# Mutating an antibody Fv against a Nocardiopsis immunity protein

The target is a contact-dependent growth inhibition system immunity protein from Nocardiopsis.

Target sequence: MSNIEEKYPTIKKLFITYLHQDWTIDGENLPDLFENLKALQGMSADLIQEINSLLSENYSNEDLDYIFFNRWLAGYEPDEDEGETWHDVLRQIRSISESYSQK

Starting Fv, numbered sequentially along each chain: VH: EVQLQESGPGLVKPSQSLSLTCTVTGYSIAGNYLWNWLRQLPGNKLEWMGYIRNERSIKYNPSLKRRISITRDTSKNQFFLQLNSVTTEDTATYYCARMERSLFLRIDYWGQGTSVTVSS VL: DIQMTQTTSSLSASLGDRVTISCRASQDIRDGLNWYQQKPDGTVKLLIYYASTLQSGVPSRFSGSGSGTDYSLTISNLDQDDIATYFCQQAYSRTATFGGGTKLEIK

The two are predicted to dock like this:
Amino acid sequence: MSNIEEKYPTIKKLFITYLHQDWTIDGENLPDLFENLKALQGMSADLIQEINSLLSENYSNEDLDYIFFNRWLAGYEPDEDEGETWHDVLRQIRSISESYSQK
Amino acid sequence: EVQLQESGPGLVKPSQSLSLTCTVTGYSIAGNYLWNWLRQLPGNKLEWMGYIRNERSIKYNPSLKRRISITRDTSKNQFFLQLNSVTTEDTATYYCARMERSLFLRIDYWGQGTSVTVSS
Amino acid sequence: DIQMTQTTSSLSASLGDRVTISCRASQDIRDGLNWYQQKPDGTVKLLIYYASTLQSGVPSRFSGSGSGTDYSLTISNLDQDDIATYFCQQAYSRTATFGGGTKLEIK
Repeated sequence: MSNIEEKYPTIKKLFITYLHQDWTIDGENLPDLFENLKALQGMSADLIQEINSLLSENYSNEDLDYIFFNRWLAGYEPDEDEGETWHDVLRQIRSISESYSQK
Repeated sequence: EVQLQESGPGLVKPSQSLSLTCTVTGYSIAGNYLWNWLRQLPGNKLEWMGYIRNERSIKYNPSLKRRISITRDTSKNQFFLQLNSVTTEDTATYYCARMERSLFLRIDYWGQGTSVTVSS
Repeated sequence: DIQMTQTTSSLSASLGDRVTISCRASQDIRDGLNWYQQKPDGTVKLLIYYASTLQSGVPSRFSGSGSGTDYSLTISNLDQDDIATYFCQQAYSRTATFGGGTKLEIK
């Protein structure tokens, strides 16, 4: 059993359930997805916690690509032409999640 | 039952573009796989050139990034390589191949290979 | 960028022999290592994936081992059909980097 699934179950659900190969059915980009899907808004507090924990680790972009793209089959990918990494994608998701989170 | 076959000219002049077609039978290229071009340079050097998954997911070897374009036509079940501004260093056997999108990234089906010579 | 090194470019052995082909990665690839056989006519097939798992239809006399940065392909009971060049491929990233190949000849 992968340790990643135990530590980051909400991030896993995000990628498998919402950022799958056909994710553009639900919106044009990440902010649009969160605006259109109340389930994502409801995950926001857990996403912030898990993203903070994941970013505090020493994962390389290749490590995260192996997890998100190869293992979880994400359809959403970083924009490599703009130099975007998986860390940048996670930071964007955290920023969006902060706009929906209540203390 | 999945088969891939390369086709295209075997001789290209320097500074021109190399264009190859991969025809796929037995599986739809719109499926969730990575459709790759590779080449074997002199000295047995296998070089990954790039892949297309769909129009939003294309990746190129950084050494070729300025010269390469990979596209597909799902209605013909074909994907294409274009390599611009070729030199004699681009002389190679070119392969198309299917790479599994999984933890294993298996390249499970390969074309037979097509020899391309770049010379005057 | 992950570099793959096969230091032995050529190997000569007898029918029935046991040979081991080595492959080293420039970083830990976490068992993301595949082995391919290229026959003299240029045809390529997958032998081993995820360091040690046999592809369906591959004889059990082929085996893979290793971890981290160091991996090996072992071929037991060499057969005439095993005349080929063997390549390792890192399968940790989508950039499919290959080793330089090891050509096996049978005396």

All structures and binding outcomes here are computed predictions, not measurements.

## Step 1: VL R30Y

VL R30, in CDR-L1, forms a salt bridge with target D63. Replacing it with tyrosine leaves predicted binding about the same, and the starting design is retained. Y30 finds no lasting partner on the target, which suggests that this salt bridge contributes little.

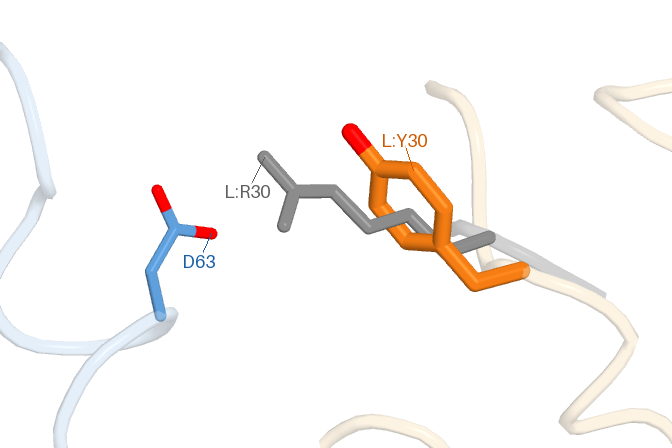
VL R30Y beside target D63, with the old side chain in gray, the new one in orange and the target residue in blue. Only one of the repeated predictions is pictured each time, with dashes for its possible hydrogen bonds; the description keeps to bonds found in a majority of the models.

## Step 2: VH N32T + VH R56G + VL Y92T

VH N32 (CDR-H1) hydrogen-bonds to and rests against target Q21, while VH R56 (CDR-H2) grazes target W23 and T24. VL Y92 (CDR-L3) lies against target E62, D63 and Y66 and hydrogen-bonds to D63.

Together, the mutations are predicted to destabilize the complex and are dropped. The variant cannot be placed reliably on the target, so its contacts are unknown. Losing the broad tyrosine ring is a plausible cause, but any of the three mutations could be responsible.

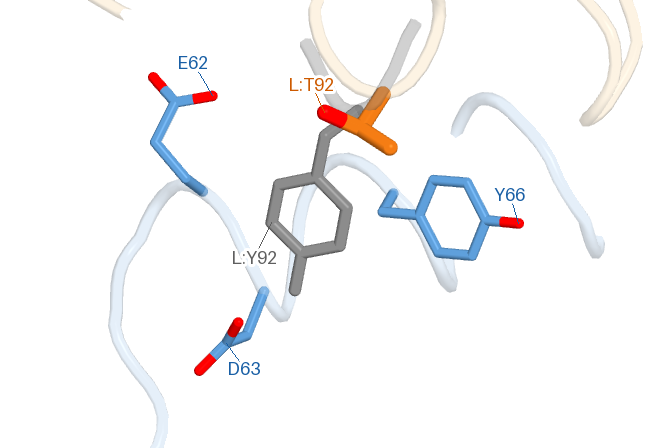
VL Y92T with target E62, D63 and Y66.

## Step 3: VH S102R

In CDR-H3, VH S102 only brushes target N70. Arginine here brings a predicted gain, making this the best design so far. R102 lies against target L73, and VL Y92 picks up a hydrogen bond to target S60. The long aliphatic stem of arginine may reach nonpolar surface that serine cannot.

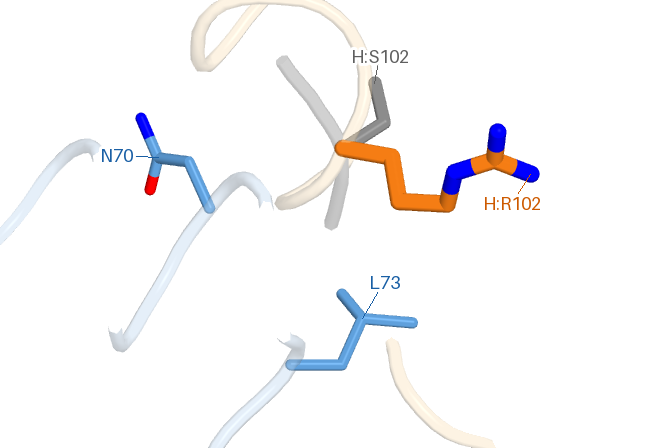
VH S102R with target N70 and L73.

## Step 4: VL R30K

This mutation exchanges the arginine paired with target D63 for another positive residue. Predicted binding is essentially unchanged, and R30 stays. K30 preserves the salt bridge, but since tyrosine does about as well without one, the position appears tolerant.

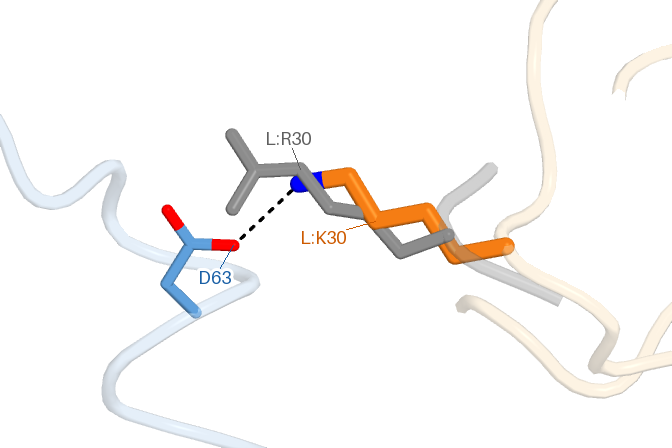
VL R30K with target D63.

## Step 5: VL T53S

VL T53, in CDR-L2, has no persistent contact with the target. Trimming it to serine produces neither a predicted gain nor a loss, and the mutation is not kept. S53 is equally uninvolved, so the missing methyl group probably has no role at the interface.

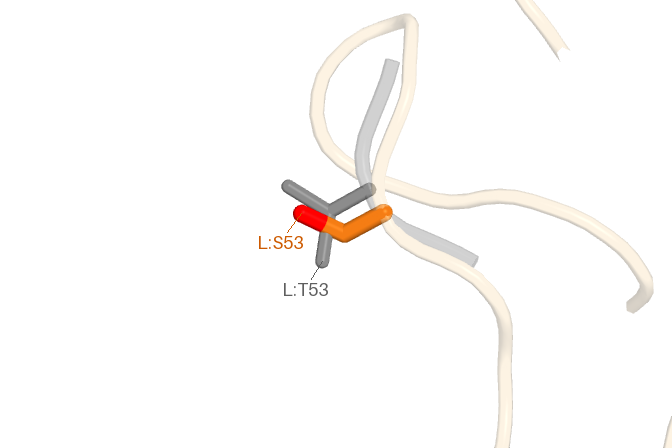
VL T53S, with no target residue near enough to draw.

## Step 6: VL R94G

From CDR-L3, VL R94 forms salt bridges with target D65 and E77 and leans on target F69. Glycine causes a large predicted loss, so R94 remains.

No dependable structure of this complex emerges. Arginine likely suits the site because it offers both a charge for the acidic residues and a stem for the aromatic ring. Glycine supplies neither and may also loosen the loop.

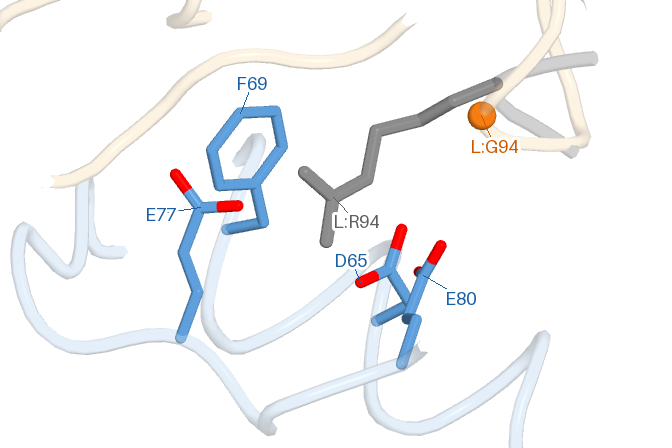
VL R94G with target D65, F69, E77 and E80.

## Step 7: VH F104S

VH F104 sits in CDR-H3 without consistently touching the target. Serine is predicted to stabilize the complex greatly, and it joins VH S102R in the best design so far.

S104 itself only skims target Y66 and N70, but its neighbors gain hydrogen bonds. VH R101 bonds to the backbone of target L73, and the backbone of VH L103 bonds to target Y66 and to the backbone of target N70. Removing the bulky ring probably lets the loop settle against this helix, so a residue can matter even when it makes little contact itself.

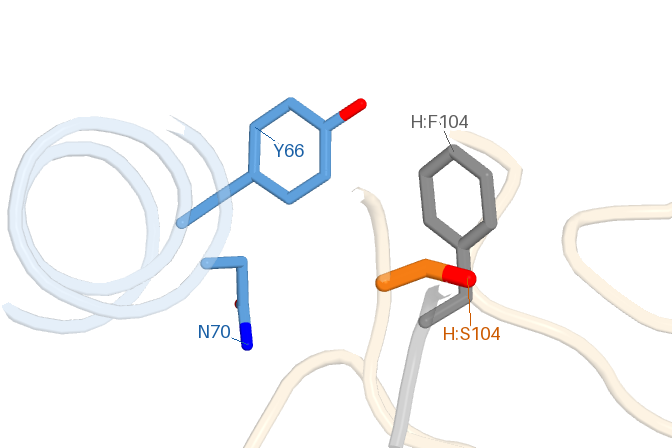
VH F104S with target Y66 and N70.

## Step 8: VH R102G

VH R102 rests on target L73, and glycine removes that side chain. The result is a predicted loss, so the arginine is retained.

G102 makes only glancing contact with target N70 and L73. VH R101 loses hydrogen bonds to those same residues, and VH R56 leaves target T24. New contacts form (VH N32 with target Q21, VH L103 with target Y66, VL R30 with target M1) but do not compensate. A flexible glycine may make it harder to hold neighboring R101 in place.

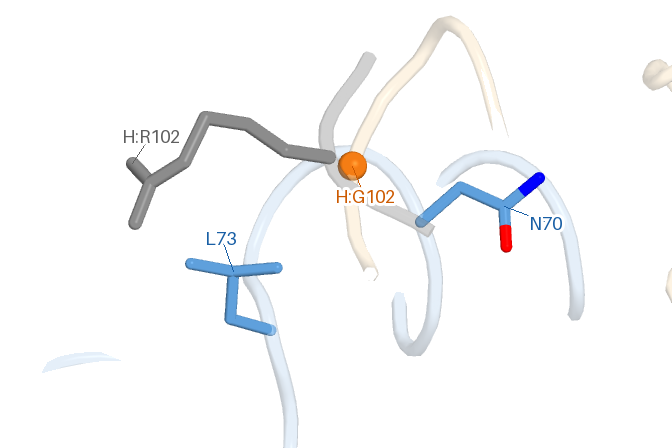
VH R102G with target N70 and L73.

## Step 9: VH G31L

VH G31, in CDR-H1, has no regular partner on the target. With leucine there, predicted binding holds level, and the mutation is set aside. L31 also fails to engage, which may explain the indifference. VH R56 and R102 lose their packing against target T24 and L73, respectively, suggesting that neither contact is essential.

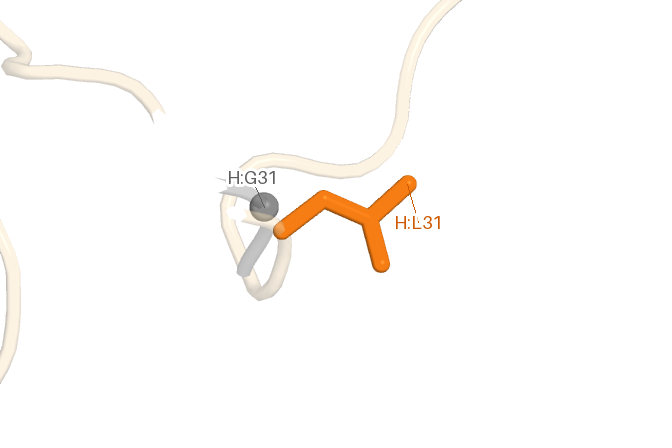
VH G31L, with no target residue close enough to show.

## Step 10: VL S93R

VL S93, in CDR-L3, lightly touches target E62. Arginine makes no appreciable difference to the prediction, so S93 stays. R93 lies along E62 and forms a salt bridge with it, but hydrogen bonds from VL Y50 to target Y66 and from VL Y92 to target D63 disappear. These changes may cancel, or each may simply be worth little.

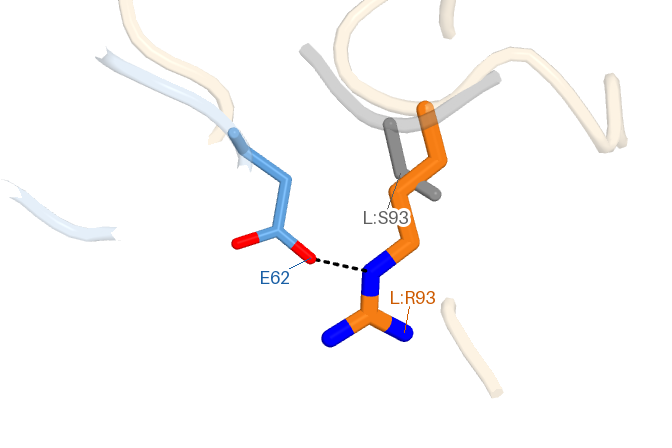
VL S93R with target E62.

## Step 11: VH R56K

In the best design so far, VH R56 sits against target T24. Lysine is predicted to be neutral and is not adopted. K56 keeps the charge but has no sustained target contact, another sign that packing at T24 adds little.

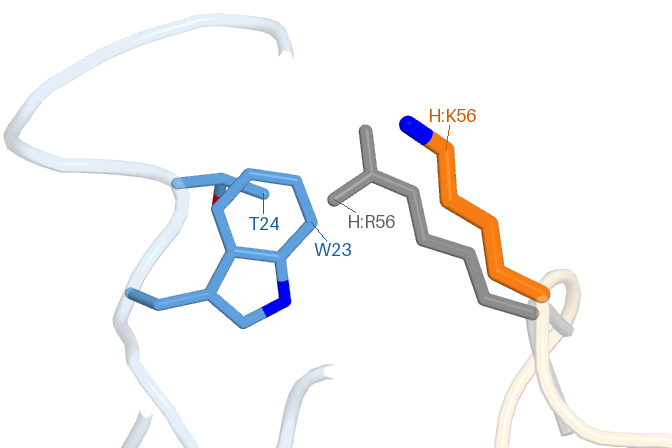
VH R56K with target W23 and T24.

## Step 12: VH R101M

VH R101, in CDR-H3, hydrogen-bonds to the backbone of target F69, L73 and A74 and presses against F69 and L73. Its own backbone bonds to target N70. Methionine is predicted to destabilize the complex and is rejected.

M101 preserves the packing and the bond to N70, but loses the bonds to the target backbone. VH R53 also switches its hydrogen bond from the backbone of target G75 to that of A74, and VL Y50 loses its bond to target Y66. The likely lesson is that the backbone carbonyls around the end of this helix favor hydrogen-bond donors, which the methionine side chain lacks.

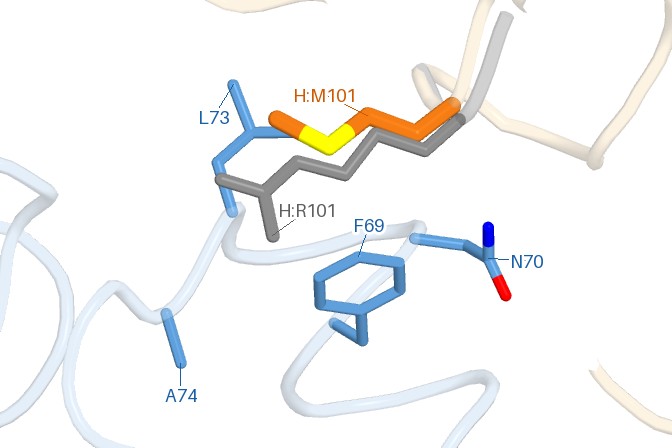
VH R101M with target F69, N70, L73 and A74.

## Step 13: VH G31L + VH L103D + VH L105N

VH G31 makes no lasting target contact. In CDR-H3, VH L103 uses its backbone to hydrogen-bond to target Y66 and N70, and VH L105 rests against N70. The combination yields a predicted gain and becomes the best design so far.

D103 keeps the backbone bonds and adds a salt bridge to target R71, N105 hydrogen-bonds to target N70, and the L31 backbone bonds to target Q21. VL Y50 gives up its hydrogen bond to target Y66. Polar side chains plausibly complement N70 and R71 better than leucines do. G31L alone is neutral in step 9, but each mutation's share in this combination is unknown.

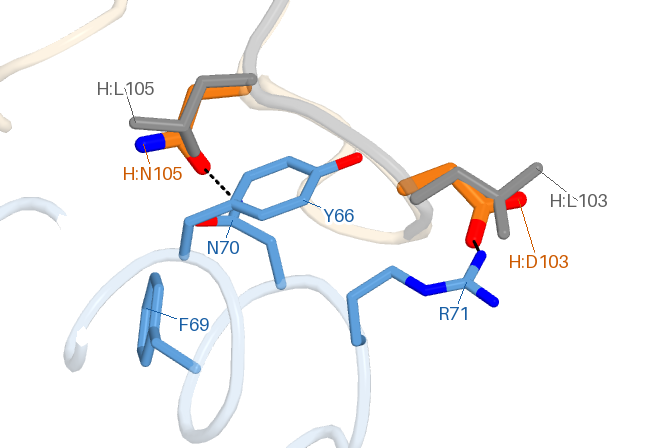
VH L103D + VH L105N with target Y66, F69, N70 and R71.

## Step 14: VH Y51W + VH R56F + VL Y50E

VH Y51 (CDR-H2) just reaches target F69 and E77, VH R56 contacts target T24, and VL Y50 (CDR-L2) lies against target Y66. A predicted loss follows, and none of the mutations is carried forward.

W51 makes fuller contact with F69, and VH N32 settles against target Q21. However, F56 has no stable partner, and E50 scarcely reaches Y66. Trading an aromatic contact for a negative charge near an acidic target may be costly, though this step does not isolate that effect.

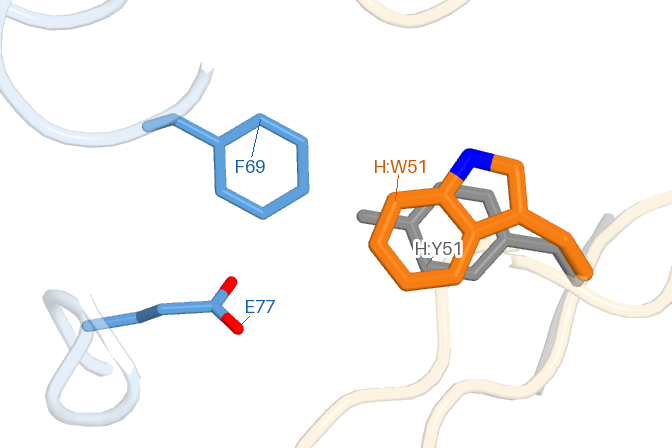
VH Y51W with target F69 and E77.

## Step 15: VH N32R + VH R53L + VL R94Y

VH N32 now only grazes target Q21. VH R53 (CDR-H2) hydrogen-bonds to the backbone of target G75 and forms a salt bridge with target E77. VL R94 pairs with target D65 and E77 and rests on F69. Replacing all three is predicted to destabilize the complex, so the best design so far stands.

R32 remains marginal at Q21, L53 lies against Q21 and G75, and Y94 contacts target E80. VH Y33 and N54 gain hydrogen bonds with target Q21, as does VH Y51 with target E77. VL Y50 loses its packing with target Y66, and VL Y92 its bond to target S60. The missing salt bridges probably outweigh the additions, consistent with step 6, although the mutations' effects cannot be separated.

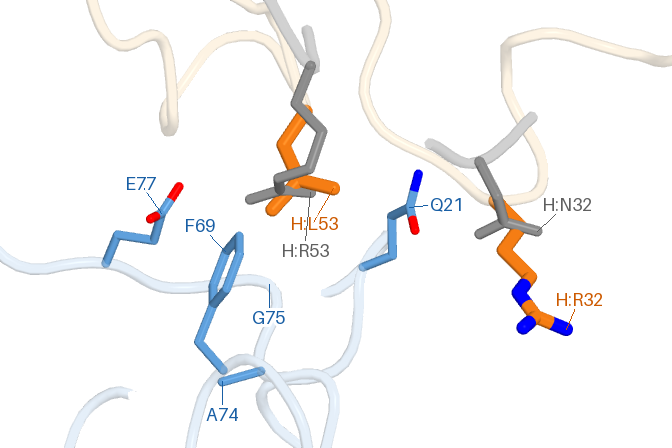
VH R53L + VH N32R with target Q21, F69, A74, G75 and E77.

## The resulting design

The best design overall carries VH G31L + VH S102R + VH L103D + VH F104S + VH L105N, with VL unchanged. It shows a large predicted gain over the start, and its interface is modelled with confidence.

Final sequence: VH: EVQLQESGPGLVKPSQSLSLTCTVTGYSIALNYLWNWLRQLPGNKLEWMGYIRNERSIKYNPSLKRRISITRDTSKNQFFLQLNSVTTEDTATYYCARMERRDSNRIDYWGQGTSVTVSS VL: DIQMTQTTSSLSASLGDRVTISCRASQDIRDGLNWYQQKPDGTVKLLIYYASTLQSGVPSRFSGSGSGTDYSLTISNLDQDDIATYFCQQAYSRTATFGGGTKLEIK

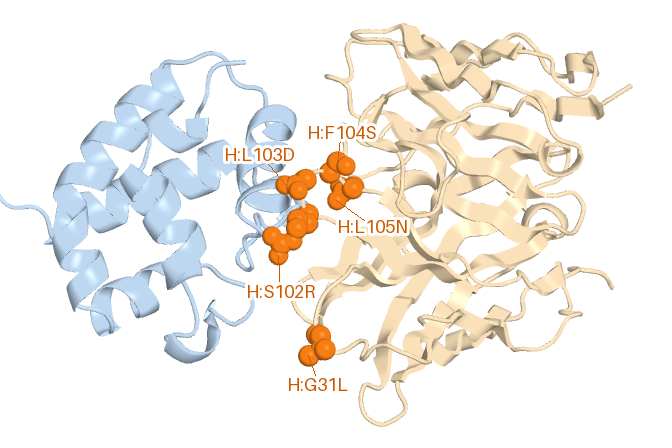
The whole final complex, with the target in pale blue, the binder in pale orange and side chains that differ from the start as orange spheres.

## What this target wants from a binder

The predictions favor a CDR-H3 that hydrogen-bonds closely along target Y66 to A74. That means a long donor such as arginine at VH 101, arginine over serine or glycine at VH 102, and a small serine over phenylalanine at VH 104. Aspartate at VH 103 and asparagine at VH 105 match target R71 and N70, though they are supported only as a set with VH L31.

They also favor positive side chains facing target D65 and E77. The evidence is clearest for VL R94, while VH R53 and K59 also pair with E77 in the final model. Nearby, VH L34, VH R101 and VL R94 cover target F69. The tyrosines at VL 50 and 92 seem worth keeping, although each is replaced only alongside other mutations.

The substitutions tried singly at VL 30, 53 and 93 and at VH 31 and 56 make little predicted difference, even when a salt bridge comes or goes. What the predictions discourage is glycine at VL 94 or VH 102, a side chain that packs but cannot donate hydrogen bonds at VH 101, and a bulky ring at VH 104.